# Reading a nanobody interface on a helix-turn-helix protein

The target is a protein containing a cro/C1-type helix-turn-helix (HTH) domain, and the sequence used here may be just one domain of it. The site is a mostly helical stretch near its N-terminus, where hydrophobic and charged side chains lie together.

Target sequence: MSSQVRWSDLRDEYVEQAGGEAAFRSEKEQVLAELIGSRLAEIRRQRGLTQQQVADRMGVTKGRISQIERGKISGQDVVARFAVALGGQLHQAIYFDDGNIAAIA

Starting nanobody (VHH): QVQLVESGGGLVQAGGSLRLSCAASRRLSYIPIVAWFRQAPGKEREFVAKIIPRSGSTTYGDSVKGRFTISRDNAEYLVYLQMDSLKPEDTAVYYCAALTLVLRGGSLEEYVYWGQGTQVTVSS

Predicted structure:
Amino acid sequence: MSSQVRWSDLRDEYVEQAGGEAAFRSEKEQVLAELIGSRLAEIRRQRGLTQQQVADRMGVTKGRISQIERGKISGQDVVARFAVALGGQLHQAIYFDDGNIAAIA
Amino acid sequence: QVQLVESGGGLVQAGGSLRLSCAASRRLSYIPIVAWFRQAPGKEREFVAKIIPRSGSTTYGDSVKGRFTISRDNAEYLVYLQMDSLKPEDTAVYYCAALTLVLRGGSLEEYVYWGQGTQVTVSS
């Protein structure tokens, strides 16, 4: 173990322990899915909907909704379908550093 | 802005114990690694301990192995450092650091945060 460590070494040490850049990238993809699932659950609760109500609207089981909300998101349209079940629409937007937001669709 | 703040430092007799804590100024959503470093006067910063919160895996610098324990309880603090069997050679400023992932603009960005440090002084 080196007695000299800079802040950049923290990232490098983690990436090495994770199994390299590809393994870290895969971990980041899973983290993103978990964050998306958690936000879907938060929005569902804010709109006063149960998992069963969303499940009914999506034509899936309540258990499947629970999986999606925990980050088990497979298929490119799952988030869009969830958004419709919440009474909304999924849109893509560009966020700029100056605070401007531009919708794509 | 996120700031890390260390606490629990102080003066202690050789052979004694201290527990350091590290807090973030606001909640962090995902933290691949949290670590402690230290810097003694006239020396370069030295790795002390790290924890991988997702797995619970811990790693220690050779000079502290067996005496220090890093831990995390998912409560008020990011991480703790329990320091037992303290020696005068452990005298240093102790820094907390974290690698985090933050969702921005549809992608995860990596950020590294450092605390301002807390003084630990071990008298002989």

Every structure and every change in binding described here is computed, not measured. Numbering runs sequentially along each chain and follows no antibody scheme.

In each round, a script makes replacements in the template, meaning the best design so far, and the variant is compared with it. Replacements always belong to the binder, whose three binding loops are CDR1, CDR2 and CDR3.

## CDR3 and the neighbouring loops

In CDR3, E110 forms salt bridges with target R11 and K28 and rests against target F24, while V112 lies on target W7. Do E110D and V112L bring about stronger binding than the template's?

No, predicted binding weakens. D110 keeps the salt bridges and the F24 contact, but L112 only grazes W7. Leucine may fit that ring less well than valine, though the shorter acid could also carry a cost.

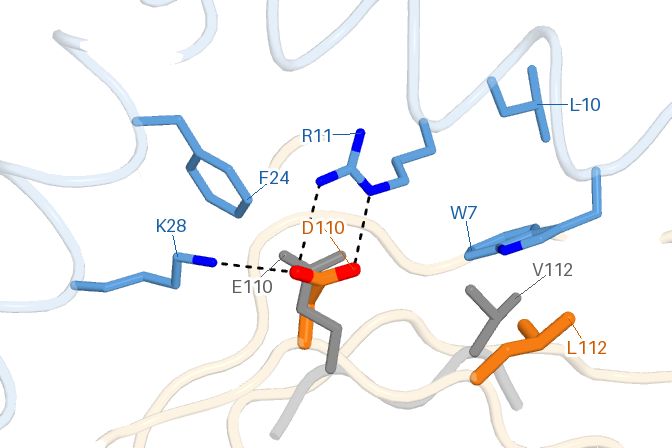
E110D and V112L near target W7, R11, F24 and K28, with old side chains gray, new ones orange and target residues blue. These views use one predicted model apiece and draw its polar contacts as dashes; the description keeps to bonds found in a majority of the models.

I52 in CDR2 leans on target Y14, and L101 in CDR3 lies against target K28 and V31. Suppose I52V and L101Q were present: would this become a poorer binder?

Yes, a far poorer one in the prediction, with no reliable placement on the target. Valine is shorter than isoleucine, and glutamine is polar where leucine is not, so either could loosen a hydrophobic contact.

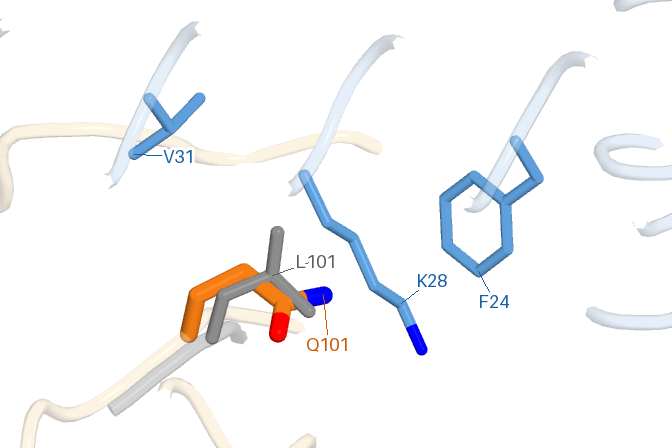
L101Q beside target F24, K28 and V31.

The next round pairs A35I, at a CDR1 residue that just brushes target L10, with E110V, at the acid bridging target R11 and K28. Is it true, as a colleague thinks, that this variant binds more poorly than the template?

Yes, the prediction sides with the colleague, and the variant's position is uncertain. Valine cannot form salt bridges, which is a plausible cause, but the added bulk at 35 may contribute.

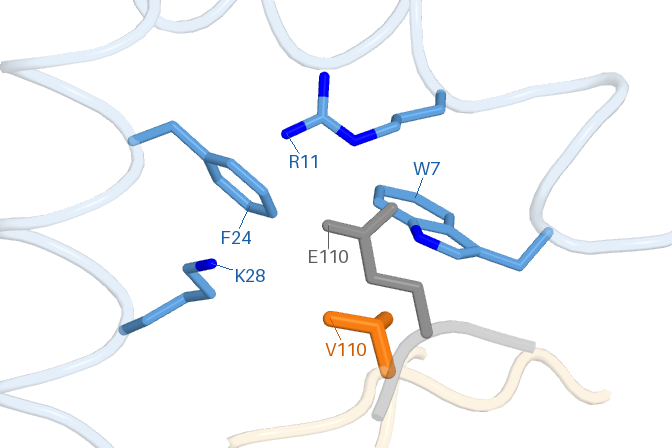
E110V among target W7, R11, F24 and K28.

P32 in CDR1 sits against target Y14, while S57 in CDR2 makes no lasting contact. Would P32R and S57G strengthen the binder's grip?

No, the modelled grip is much weaker, and no dependable complex emerges. Arginine brings a charge to a nonpolar contact and glycine makes a loop more flexible, so either may be responsible.

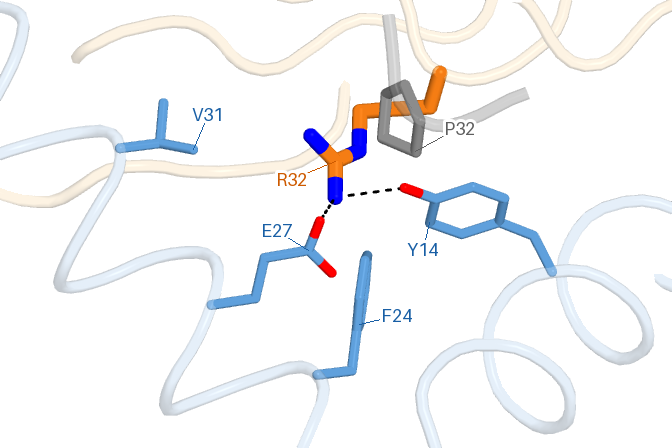
P32R near target Y14, F24, E27 and V31.

L28 in CDR1 has no steady partner, and L108 in CDR3 lies across target K28, V31 and L32. Do L28D and L108M bring about stronger binding?

Yes, stronger binding is predicted, and this variant becomes the template. M108 keeps leucine's contacts and reaches target L35, which D28 also grazes. Elsewhere, binder T59 meets target M1. Methionine's reach might help, as might an acid replacing a hydrophobic side chain with no target partner, but this round cannot separate them.

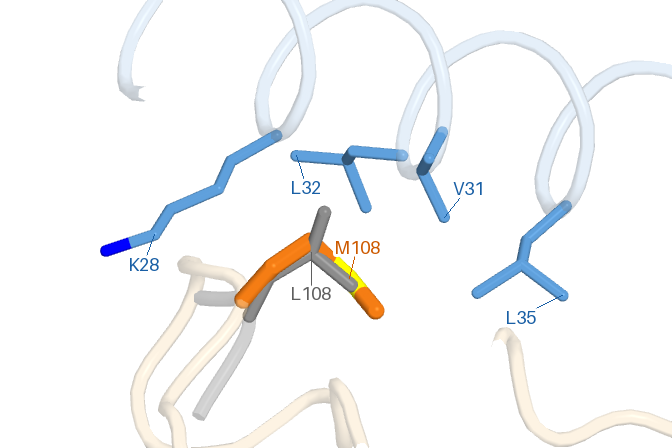
L108M against target K28, V31, L32 and L35.

## Around the target's aromatic and hydrophobic side chains

In the current template, CDR1 residue I33 touches target W7, L10 and Y14, and A35 touches W7. Suppose I33M and A35I were present: would the binder be poorer?

Yes, it is predicted to be poorer. M33 keeps the same partners and I35 adds target L10, yet the framework loses contacts: F37 with target W7, E46 with target S3 and F47 with target V5. The reshaped side chains may hold the target away from the framework.

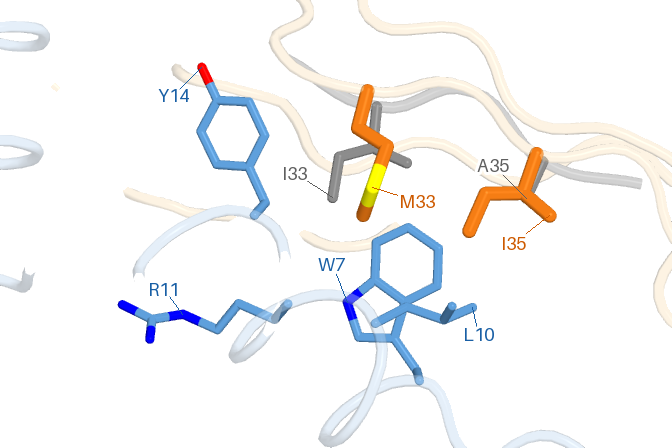
I33M and A35I beside target W7, L10, R11 and Y14.

T59 in CDR2 touches target M1, and E110 still pairs with target R11 and K28 beside F24. Is a colleague right to think that T59L with E110S binds more poorly?

Yes, predicted binding falls sharply, and the binder finds no settled position. Serine, like valine earlier, removes the negative charge between two basic residues. That is a likely cost, although T59L is not tested alone.

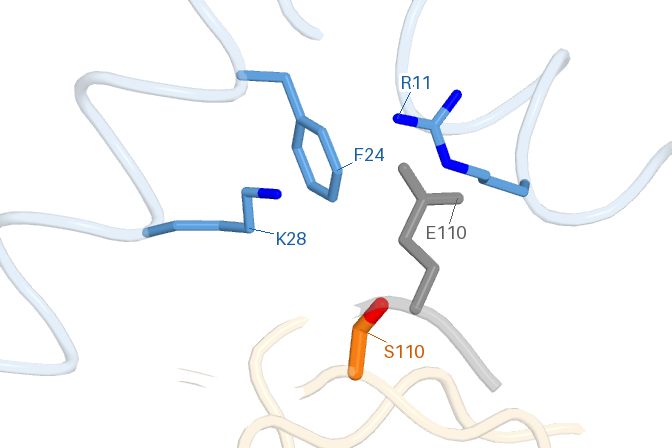
E110S near target R11, F24 and K28.

Y30 in CDR1 hydrogen-bonds to target E27 and lies against E27 and V31, while L103 in CDR3 touches target L32. Would Y30F and L103I strengthen the grip?

No, the computed grip weakens greatly, leaving no trustworthy pose. Phenylalanine lacks the hydroxyl for that hydrogen bond, and isoleucine branches closer to the backbone than leucine. Either small difference could matter.

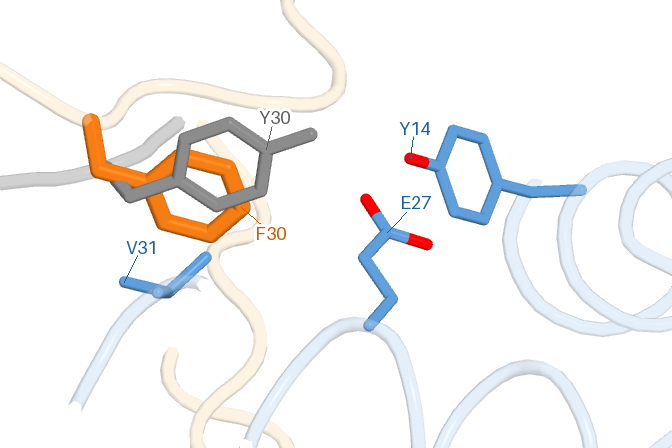
Y30F, with the variant laid onto the earlier design's pose, near target Y14, E27 and V31.

T59V and L103M alter the binder residues that touch target M1 and L32, respectively. Do they bring about stronger binding than the template's?

No, binding is predicted to be far weaker, and the complex is uncertain. Both side chains are hydrophobic and of similar size to the originals, so the known contacts do not readily explain the loss.

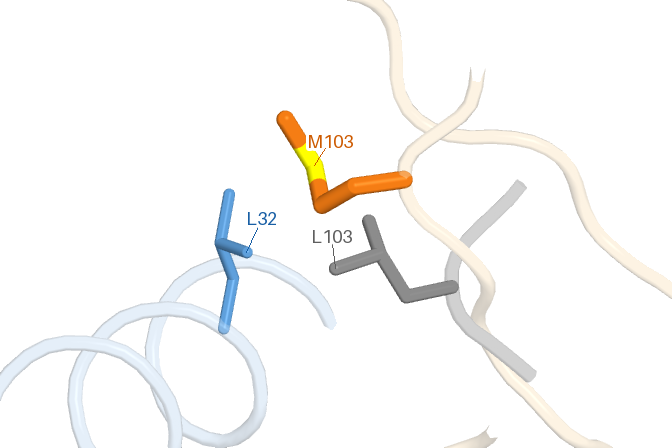
L103M beside target L32.

Y30F, at the tyrosine touching target E27 and V31, now comes with G106D, at a CDR3 glycine that skims target L32. Suppose both were present: would this be a poorer binder?

Yes, a much poorer one by prediction, again without a reliable pose. Two large losses sharing Y30F suggest that the hydroxyl matters in this template. Still, aspartate could itself strain the loop or sit badly beside a leucine.

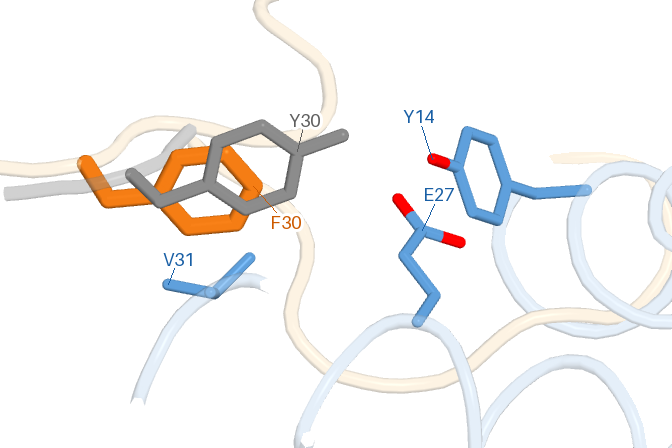
Y30F near target Y14, E27 and V31, shown by overlaying the variant on the earlier design's pose.

## CDR2 and the loops around it

P32 rests on target Y14, and S55 in CDR2 has no steady contact. Is it true, as a colleague thinks, that the P32L and S55F variant binds more poorly?

No, it is predicted to bind more strongly, and it becomes the template. L32 touches target Y14 and F24, while F55 covers target Y14, Q17 and A18. Binder R54, S57 and L99 gain contacts with target E27, Q17 and R11, respectively, the one from S57 being a hydrogen bond. Binder F37 leaves target L10, and binder L103 leaves target L32. Enclosing Y14 with larger hydrophobic side chains probably helps, though the credit belongs to the pair.

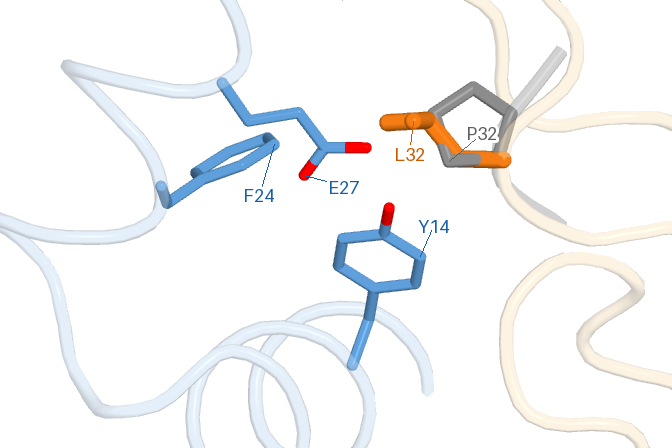
P32L beside target Y14, F24 and E27.

In CDR3, M108 lies on target K28, V31 and L32, and Y111 has no lasting partner. Would M108L, which restores leucine, and Y111R strengthen the grip?

Yes, the modelled grip strengthens, and both are carried forward. L108 has the same partners as methionine, and R111 makes no steady contact. Elsewhere, binder R27 gains a salt bridge to target E42, but like charges also approach: R27 nears target R39, and binder D28 nears E42. E110 loses its close packing with target K28. The contacts at the replaced positions do not explain the gain, which may be indirect.

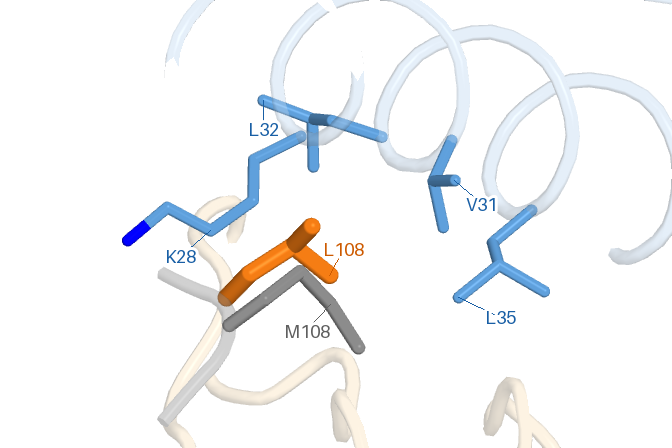
M108L against target K28, V31, L32 and L35.

Neither G56 in CDR2 nor T100 in CDR3 touches the target steadily. Do G56D and T100A bring about stronger binding?

No, predicted binding roughly matches the template's, and the template stays. Neither new side chain finds a partner, which probably explains why so little changes.

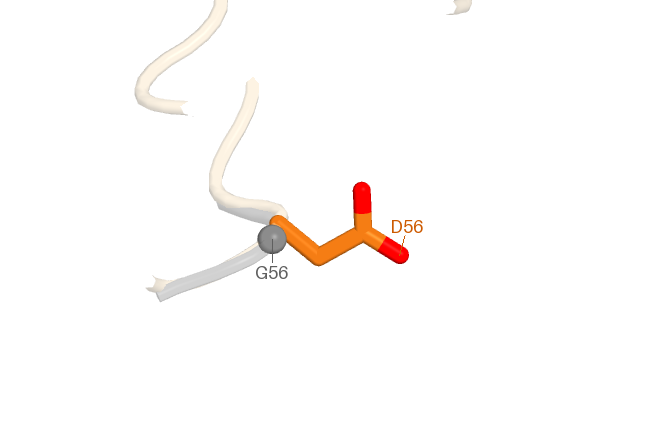
G56D, with no target residue close enough to be drawn.

I33 contacts target W7, L10 and Y14, and S57 hydrogen-bonds to target Q17. Suppose I33M and S57N were present: would the binder be poorer?

Yes, the prediction is for a poorer one. M33 loses W7, and N57 only brushes target E13 and Q17, without the hydrogen bond. Both variants with I33M fare worse, hinting that branched isoleucine fits better, though neither isolates it.

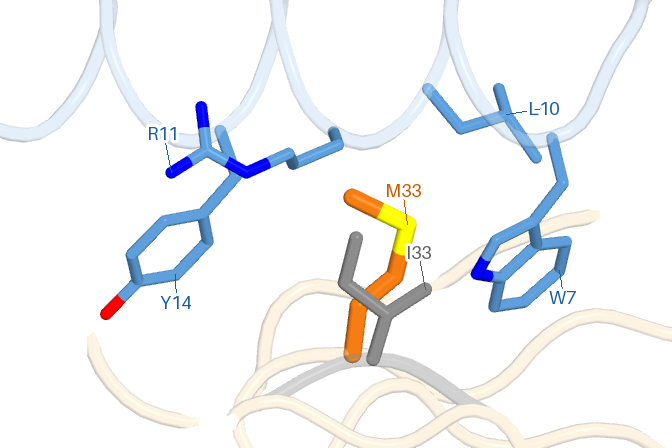
I33M among target W7, L10, R11 and Y14.

Binder L32 spans target Y14 and F24, while S57 bonds to target Q17. Is a colleague right that L32P with S57T binds more poorly?

Yes, and the predicted loss is large. T57 keeps the hydrogen bond, but P32 reaches only Y14. Binder R27 loses its salt bridge to target E42. Binder Y30 regains its hydrogen bond to target E27, and L101 meets target F24, without making up the difference. Leucine's reach to F24 looks valuable, although threonine may share the blame.

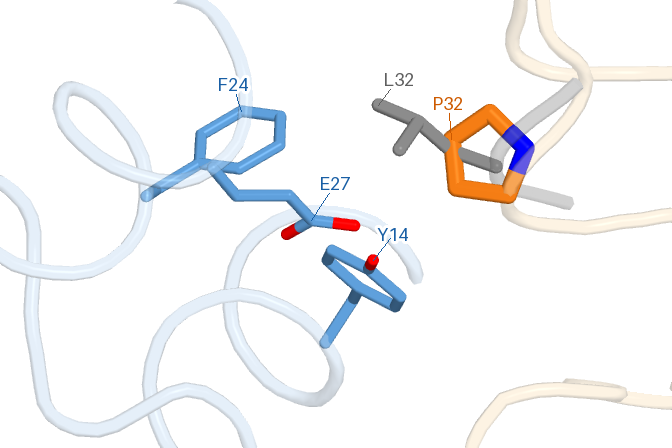
L32P near target Y14, F24 and E27.

## The helical face and the framework edge

Y30 now rests on target V31, and L108 on target K28, V31 and L32. Would Y30W and L108Y strengthen the grip?

No, the predicted grip is far weaker. W30 still touches V31, but Y108 loses K28. Binder L103 regains target L32, while the salt bridge from R27 to target E42 disappears. The bulkier rings may shift the loops out of their better fit.

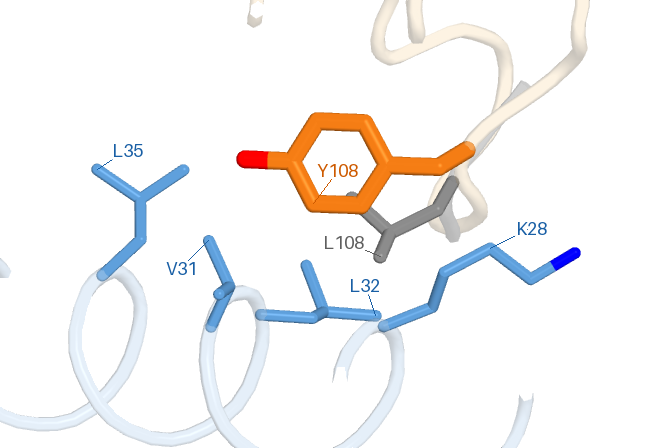
L108Y beside target K28, V31, L32 and L35.

Binder L32 touches target Y14 and F24, and F55 covers target Y14, Q17 and A18. Do L32I and F55R bring about stronger binding?

No, computed binding weakens greatly. I32, like proline, misses F24. R55 lies against Y14 and hydrogen-bonds to its backbone and to Q17, but gives up A18, and S57 loses its own bond to Q17. Binder R54 gains a salt bridge to target E34. The new polar contacts apparently cannot make up for the lost hydrophobic fit.

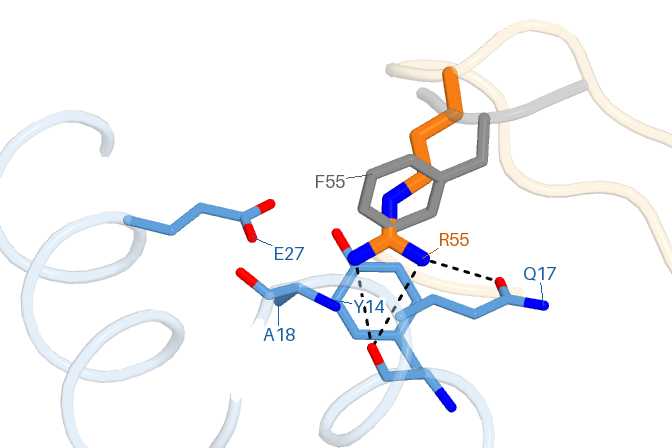
F55R near target Y14, Q17, A18 and E27.

In CDR3, G105 has no steady partner, while L108 lies across target K28, V31 and L32. Suppose G105M and L108W were present: would this be a poorer binder?

Yes, a poorer one is predicted. M105 reaches target Y95, and W108 keeps leucine's partners while hydrogen-bonding to the backbone of K28. However, binder L101 loses target V31, and L103 trades target L35 for L32. The added bulk seems to displace neighbouring side chains.

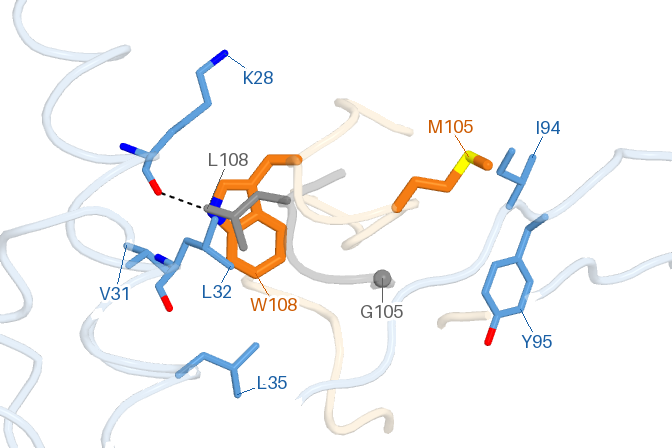
L108W and G105M near target K28, V31, L32, L35, I94 and Y95.

A35 sits against target W7, and S57 hydrogen-bonds to target Q17. Is it true, as a colleague thinks, that A35F with S57I binds more poorly?

Yes, the prediction agrees. F35 touches target L10 instead of W7, and binder I33 also loses W7. I57 rests on Q17 but its side chain cannot hydrogen-bond. New contacts from binder F37 to target V5 and from I52 to target E13 do not compensate. As with isoleucine, bulk at 35 may crowd the space around W7.

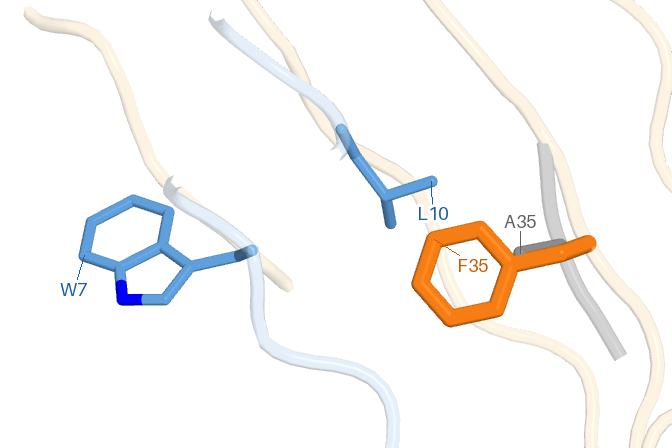
A35F beside target W7 and L10.

## The whole interface

The best design overall carries L28D, P32L, S55F and Y111R, with position 108 back at leucine. It is predicted to bind far better than the starting nanobody, and its modelled interface is confident.

Final sequence: QVQLVESGGGLVQAGGSLRLSCAASRRDSYILIVAWFRQAPGKEREFVAKIIPRFGSTTYGDSVKGRFTISRDNAEYLVYLQMDSLKPEDTAVYYCAALTLVLRGGSLEERVYWGQGTQVTVSS

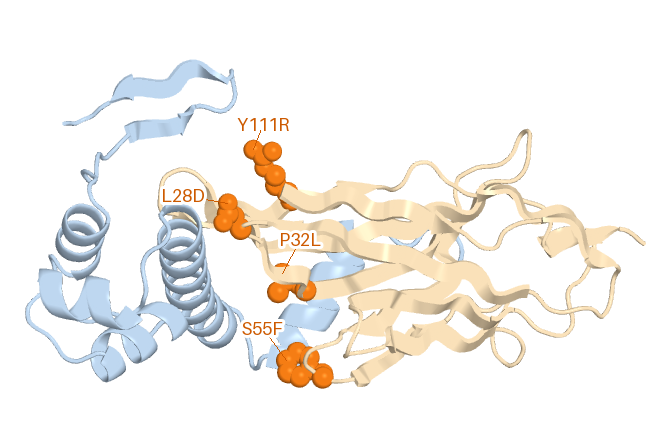
The final complex, with the target pale blue, the binder pale orange and side chains that differ from the start as orange spheres.

## What this target wants from a binder

Because replacements come in pairs, the preferences at single positions remain inferences.

The predictions favor close hydrophobic cover for the target's aromatic residues. Target W7 is surrounded by binder I33, a small A35, F37, A97, L99, V112 and W114. Target Y14 is enclosed by binder L32, I33, I52 and F55, with leucine at 32 also reaching target F24. Along the target's helical stretch from K28 to I36, the favored binder residues are leucines at 101, 103 and 108, with tyrosine at 30. Methionine also appears workable at 108.

Polar partners complete the modelled interface. Binder E110 supplies an acid between target R11 and K28, while binder K50, R54 and R27 pair with target E13, E27 and E42, respectively. A small serine at 57 hydrogen-bonds to target Q17. D28 and R111 arrive in improved designs, but their contacts show no clear benefit.

The predictions argue against removing the charge at 110, enlarging 35, placing aromatic rings at 108, or giving up leucine at 32, phenylalanine at 55 or tyrosine at 30. They favor side chains that fit without displacing their neighbours, since several variants gain contacts and are still predicted to bind worse.